An antibody Fv against a Chitinophagaceae acyltransferase domain

The target was the UDP-3-O-[3-hydroxymyristoyl] glucosamine N-acyltransferase non-repeat region domain-containing protein of a Chitinophagaceae bacterium.

Target sequence: MKFDKPVPLTEIAALINAELIGNTTAMATGLNEIHKVEHGDLVFVDHPKYYDTCIRSAASFIIINKQTDFPEEKALLITPDPFEAYQTLVRHFRPFMPSMKMISETSSAGEGMPRANE

Starting heavy (HC) and light (LC) chains, each numbered sequentially: VH: QVQLKESGPGLVAPSQSLSITCTVSGFSLTSYNVNWIRQPPGKGLEWLGMIYRDGDTDYNSALKSRLSITKDNSKSQVFLKMNSLQTDDTARYYCARQLGEDGDGSISQYWGQGTLVTVSA VL: DIQMTQTTSSLSASLGDRVTISCRASHDVRFYLNWYQQKPDGTLKLLIYYADVLDSGVPSRFSGSGSGTDYSLTISNLEQEDVATYFCQQTVGDEDTFGGGTKLEIK

Co-folded model of the target and the binder:
Amino acid sequence: MKFDKPVPLTEIAALINAELIGNTTAMATGLNEIHKVEHGDLVFVDHPKYYDTCIRSAASFIIINKQTDFPEEKALLITPDPFEAYQTLVRHFRPFMPSMKMISETSSAGEGMPRANE
Amino acid sequence: QVQLKESGPGLVAPSQSLSITCTVSGFSLTSYNVNWIRQPPGKGLEWLGMIYRDGDTDYNSALKSRLSITKDNSKSQVFLKMNSLQTDDTARYYCARQLGEDGDGSISQYWGQGTLVTVSA
Amino acid sequence: DIQMTQTTSSLSASLGDRVTISCRASHDVRFYLNWYQQKPDGTLKLLIYYADVLDSGVPSRFSGSGSGTDYSLTISNLEQEDVATYFCQQTVGDEDTFGGGTKLEIK
């Protein structure tokens, strides 16, 4: 998931009540699962067997349940429940657009008005 | 090329201890976790435990009191020990290397051929 | 402890078919879901990890999908070499658990 615009890590840390350490002035550009992360993304990890995977990934910022060593260009967002925190961020940044499917073979001309009041 | 090979006793009496050696090649035990899995004849797979590259361990909670996983990095060997064997411990025992050096420790990418251990009176 | 259920223990299909194997977890496993192939000779191979990422060298006719507690392995264009037992595995927590397996046969 990409954000519409970069979000300050301080805002993200406040939303999830996390302790922010490392590159604290950085801006996140999205969040993703560990196997899909890109530079600028947040990722979460809550089990030690995956800490190295997340820390050494392309993700710039790691939502984690324990402080650990990390590269100085990255940041940790430390919270007791990284998965709950990740879900909170997904719900917060995902626009409320219930099935506004713009997929039509023929047209988008009638696309909004009659269906929106149903 | 990555290889793992299990070597075990074949036949063991009940109440005795099992020792299996996993000999690895093509990678360093200081860089990868190793999993142990078993399969009773005609049944599914059961995860036994894992040894981390740093030597820490995780075990199946139902078996933890009877299991010990250790390794010797310089000999490229991982050791499984299980105490107090019963006939339902009869299975093919596998060791497996984790997915990639940066990958997840529990995901078993390369498997040994397995060694059959029969527990019989 | 997270229990993994593969309700279908055996599947029979024809060459070229598209088959889907289901896996259900007792708790949310959050993409920490892997698929393994066991050939009739007992040889085991990783197919898919993180629910939908193919391991190196795995044919693209294999695919994974799902989220939460419900996951699937799909084999498109079934080939004779795909005769095997398929196991799902969760790796989310302290203990890793496998599903009971689904045996795929060619009729």

All structures here were modeled, so every effect on binding is a prediction rather than a measurement.

Design 1. With LC R30L + LC Y50R, computed binding went down. LC R30 had formed a salt bridge with target D46 and rested against target F44 and F83, while LC Y50 lay on target I34 and H35. Leucine cannot pair with an acid, and arginine lacks the aromatic ring. Either may have mattered, but the variant could not be placed reliably, so the starting sequence remained the working design.

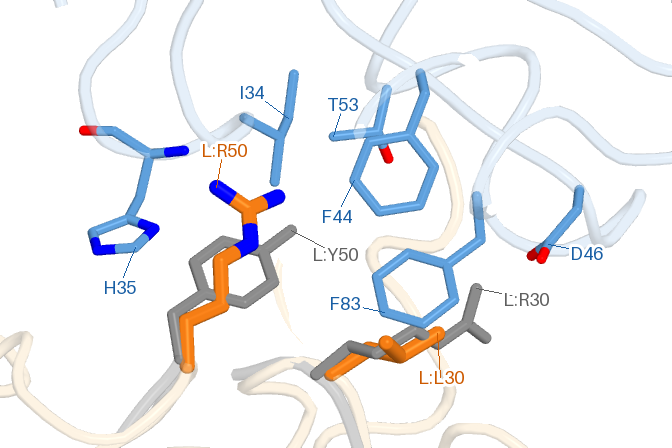
LC R30L + LC Y50R overlaid on the earlier pose near target I34, H35, F44, D46 and F83, with old side chains gray, new ones orange and target residues blue. Throughout, dashed lines are the polar contacts of just the one model drawn; the text counts only contacts that most of the models share.

Design 2. HC Y52I + LC T91S lowered computed binding. HC Y52 had leaned on target K49, and LC T91 had hydrogen-bonded to target Y50 and, through backbone, to target K49 and Y50. Serine keeps the hydroxyl but loses a methyl that may orient it, and isoleucine offers lysine no flat ring. The new contacts were uncertain.

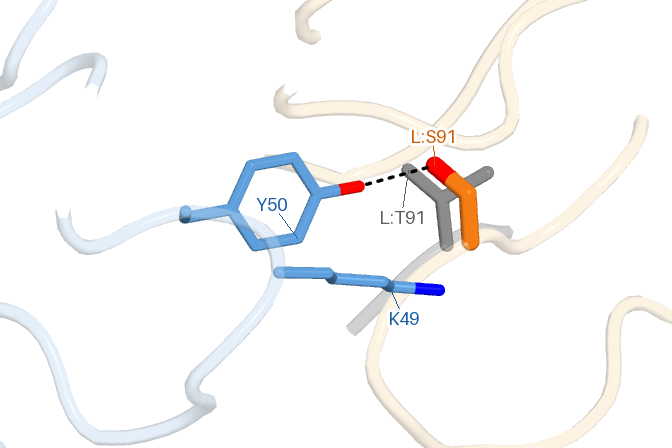
LC T91S beside target K49 and Y50.

Design 3. Computed binding fell with HC D104L + LC Y50W. HC D104 had sat against target Y50. Leucine removed its charge, while tryptophan enlarged the ring facing target I34 and H35. No dependable pose emerged, but aromatic character at LC 50 was not enough to sustain this pair.

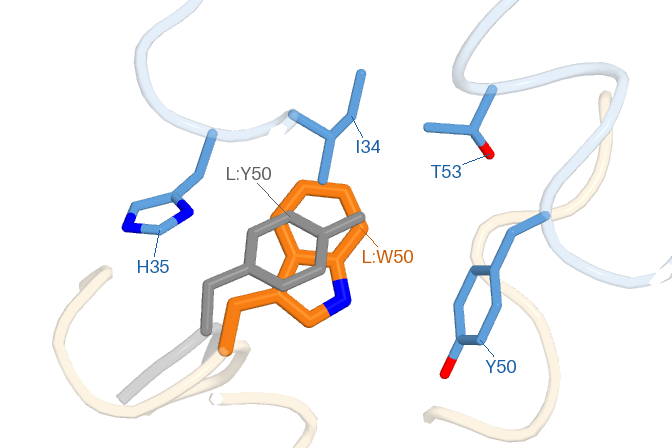
LC Y50W among target I34, H35, Y50 and T53.

Design 4. For HC D104L + LC D28K, computed binding again went down. LC D28, in CDR-L1, had only grazed target F83, and lysine reversed its charge. Two declines sharing HC D104L cast suspicion on the leucine, though it was never tried alone and its position here was unresolved.

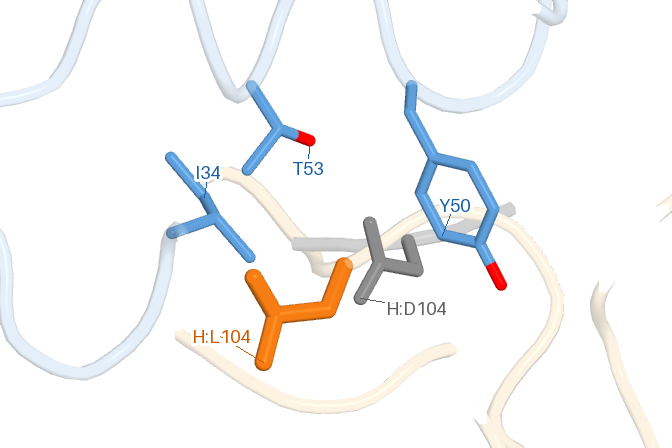
HC D104L near target I34, Y50 and T53.

Design 5. HC G105E + LC Y32H sent computed binding sharply down. HC G105 had brushed target K49 and Y50, and LC Y32 had pressed on target Y50. Glutamate might seem to suit a nearby lysine, but replacing glycine adds bulk and restricts the CDR-H3 backbone, while histidine shrinks the ring at LC 32. Without a trustworthy pose, both explanations stayed tentative.

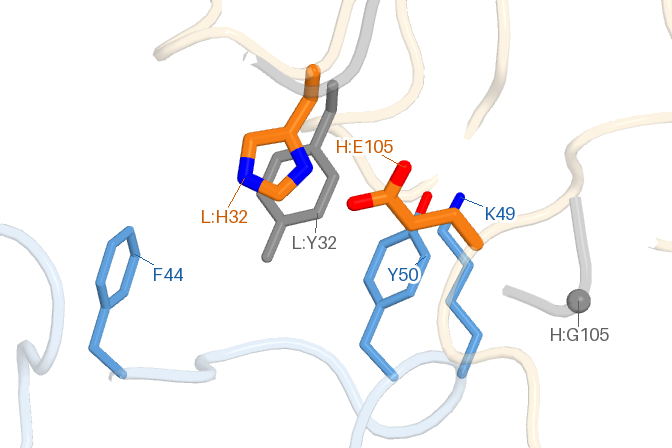
LC Y32H + HC G105E overlaid on the earlier pose near target F44, K49 and Y50.

Design 6. After HC D104Y + HC S106N, computed binding dropped. HC S106 had nestled against target K49 and hydrogen-bonded to it. Both replacements were larger and could have crowded CDR-H3 against the helix carrying target K49 and Y50, although the model did not settle their placement.

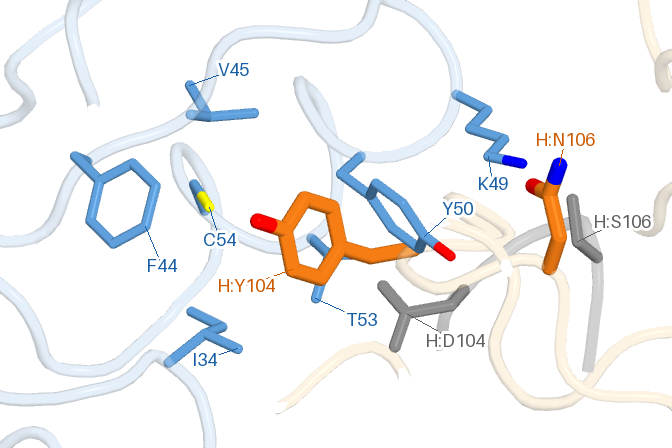
HC D104Y + HC S106N overlaid on the earlier pose near target K49, Y50 and T53.

Design 7. HC G103L + LC R30W + LC Y32I brought a large fall in computed binding. HC G103 had made a backbone hydrogen bond to target T53. The mutations put a side chain there, removed the charge facing target D46 and took away a ring facing target Y50. The pose was unreliable, and the extra hydrophobicity apparently did not compensate.

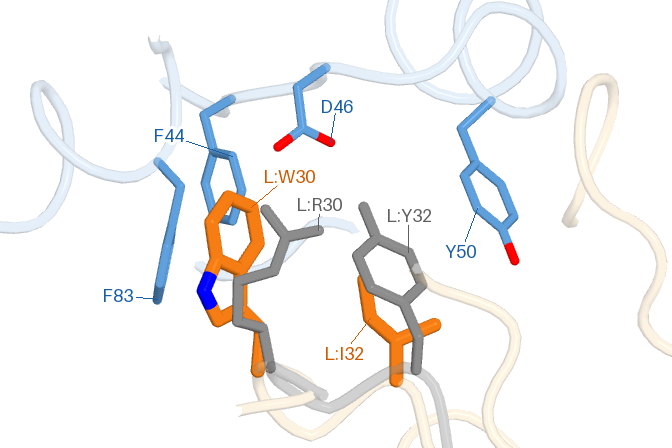
LC R30W + LC Y32I overlaid on the earlier pose near target F44, D46, Y50 and F83.

Design 8. Computed binding went down steeply with LC D52E + LC V92F. LC D52 had formed a salt bridge with target K36, and LC V92 had skimmed target H47 and Y50. Glutamate kept the charge, whereas phenylalanine added considerable bulk to CDR-L3. Crowding was plausible, but no firm pose showed it. The working design was still the starting sequence.

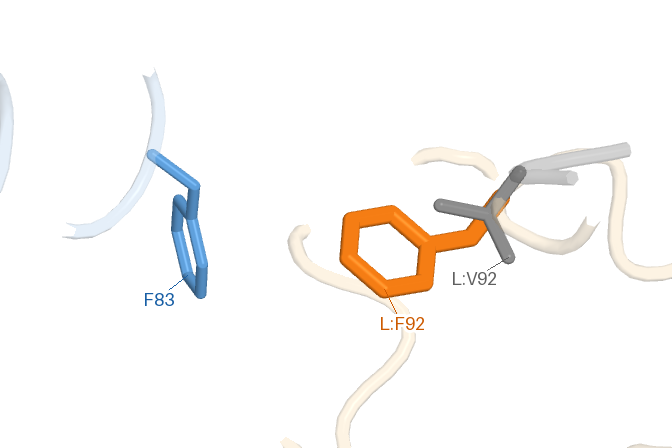
LC V92F overlaid on the earlier pose with target F83.

Design 9. With LC F31I + LC D52E + LC V92G, computed binding went up. LC I31 rested on target E33, as phenylalanine had. The longer LC E52 kept the salt bridge to target K36, added a hydrogen bond to target H35 and paired with target R115, despite approaching the like-charged target E33. LC G92 lightly touched target H47 and K49, and HC S106 lost its packing on target K49. Since LC D52E had also appeared in design 8, the companion mutations evidently mattered. This became the working design.

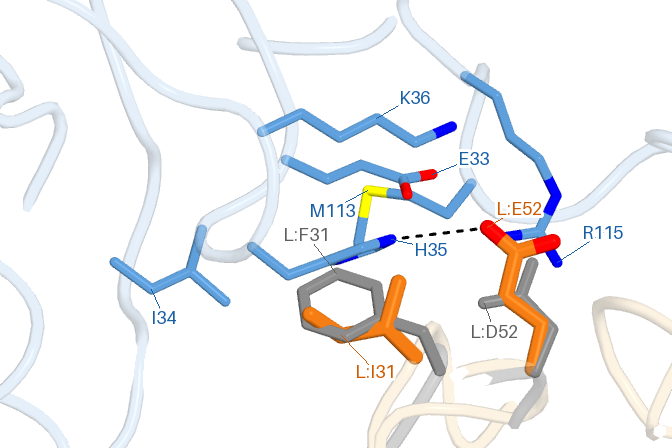
LC D52E + LC F31I, with the old binder overlaid on the new pose, near target E33, H35, K36 and R115.

Design 10. HC R53Q + LC D28M + LC E52Q cut computed binding heavily. HC R53 had formed a salt bridge with target D52, and LC D28 had lain at the edge of target F83. All the replacements were neutral, ruling out that bridge and those of LC E52. This was a likely cost, though the new arrangement was uncertain and the working design stood.

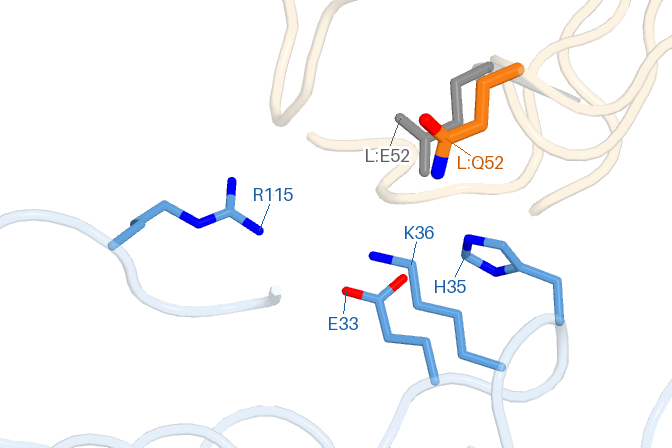
LC E52Q near target E33, H35, K36 and R115.

Design 11. Computed binding rose with HC D102Y + LC D28E. HC 102 gave up its salt bridge to target R56 but stayed packed against it, and a tyrosine ring can suit arginine's flat, charged end. LC E28, longer than aspartate, turned a glancing touch on target F83 into fuller contact. Either could have driven the gain, and both entered the working design.

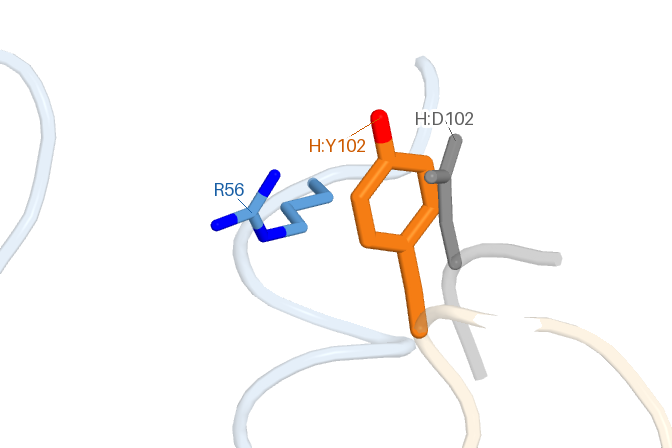
HC D102Y beside target R56.

Design 12. LC Y50T + LC G92V drove computed binding far down. Threonine is much smaller than the tyrosine that had covered target I34 and H35, and valine restored bulk near target H47 and K49. The variant had no reliable placement to separate these effects, and it was dropped.

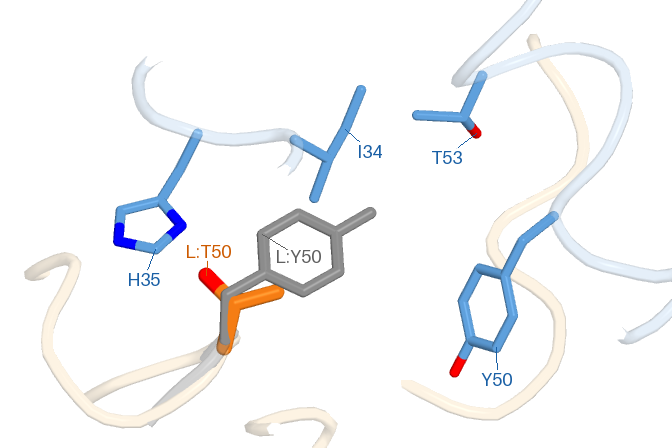
LC Y50T overlaid on the earlier pose near target I34, H35, Y50 and T53.

Design 13. Under LC R30L + LC I31L + LC E52H, computed binding fell a long way. Leucine at LC 31 reshaped the side chain facing target E33, while the other mutations removed the charged partners of target D46 and K36. Losing those salt bridges seemed the likelier cause, but the pose was undetermined. Design 11 remained the working design.

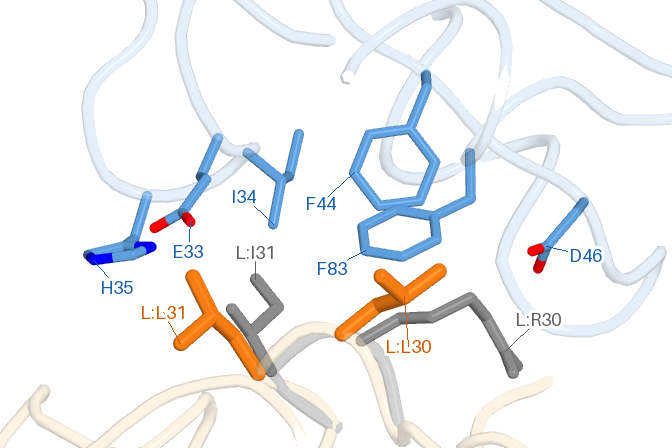
LC R30L + LC I31L overlaid on the earlier pose near target E33, F44, D46 and F83.

Design 14. LC Y32H + LC G92A produced a large drop in computed binding. LC H32 still lay on target Y50, and LC A92 brushed that residue as well as target H47 and K49. However, the binder shifted, and packing was lost between LC E28 and target F83, LC R30 and target D46, and LC I31 and target E33. Small changes had apparently unseated CDR-L1, and neither was kept.

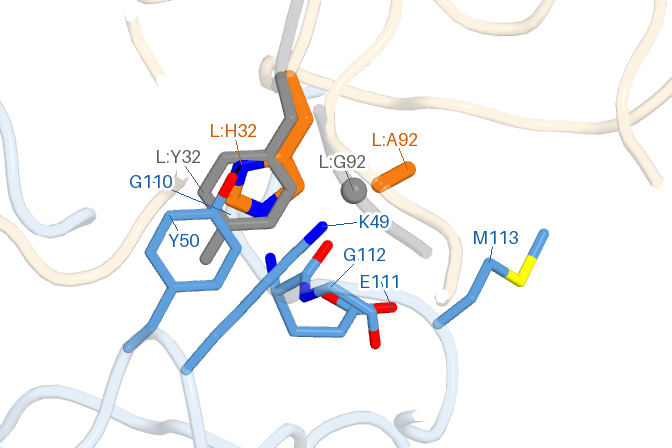
LC Y32H + LC G92A, with the old binder overlaid on the new pose, near target K49 and Y50.

Design 15. With HC Q109K + LC G93T, computed binding went up. HC 109 made no lasting target contact before or after, and LC T93 kept the backbone hydrogen bond to target K49 that glycine had made. The pose shifted, giving HC D104 a backbone hydrogen bond to target T53 and bringing LC Y50 onto target Y50. The mutated residues' own contacts did not explain the gain, so the effect may have been indirect. Both mutations were kept.

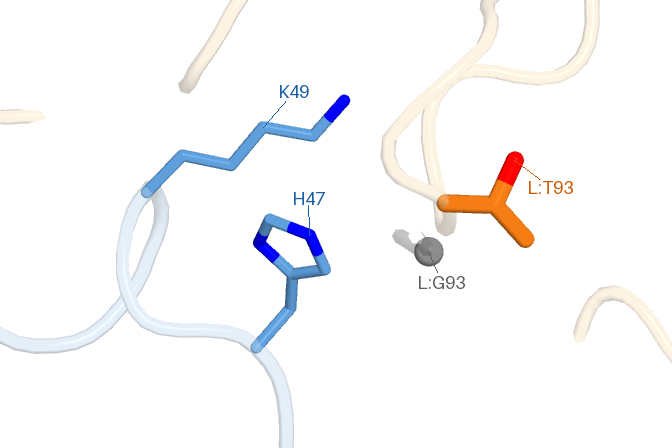
LC G93T beside target H47 and K49.

Design 15 was the best overall, with a confidently modeled interface and computed binding far above the start. It carried HC D102Y + HC Q109K + LC D28E + LC F31I + LC D52E + LC V92G + LC G93T.

Final sequences: VH: QVQLKESGPGLVAPSQSLSITCTVSGFSLTSYNVNWIRQPPGKGLEWLGMIYRDGDTDYNSALKSRLSITKDNSKSQVFLKMNSLQTDDTARYYCARQLGEYGDGSISKYWGQGTLVTVSA VL: DIQMTQTTSSLSASLGDRVTISCRASHEVRIYLNWYQQKPDGTLKLLIYYAEVLDSGVPSRFSGSGSGTDYSLTISNLEQEDVATYFCQQTGTDEDTFGGGTKLEIK

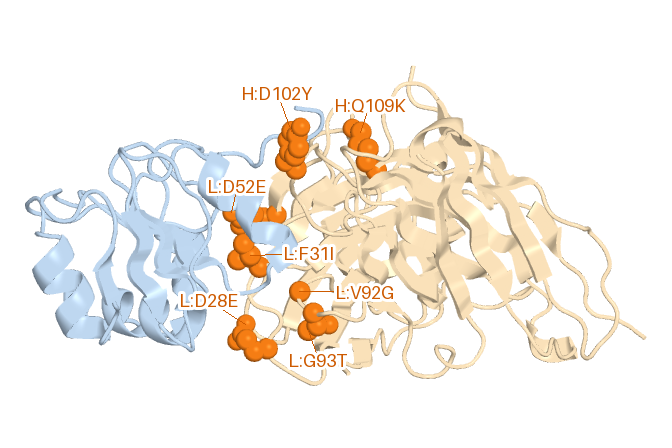
The final complex, with the target pale blue, the binder pale orange and side chains that differ from the start as orange spheres.

Because mutations always came in groups, the preferences at single positions were inferences. The predictions favored surrounding target K49 and Y50 with the rings of HC Y52, LC Y32 and LC Y50, the acid LC D96, and hydrogen bonds from HC G105, HC S106, LC T91 and LC T93. Around that center, they favored arginine at LC 30 for target D46, F44 and F83, arginine at HC 53 for target D52, and glutamate at LC 52 for target K36 and H35. The best design also placed LC Y50 over target I34 and H35, LC D94 by target H47, tyrosine at HC 102 on target R56 and glutamate at LC 28 on target F83.

The predictions argued against neutralizing LC 30, LC 52 or HC 53, replacing tyrosine at LC 32 or LC 50, and adding bulk at LC 92 or HC 103 to 106. Overall, they favored matched charges around an aromatic, hydrogen-bonded center, with small residues where the loops ran close to the target.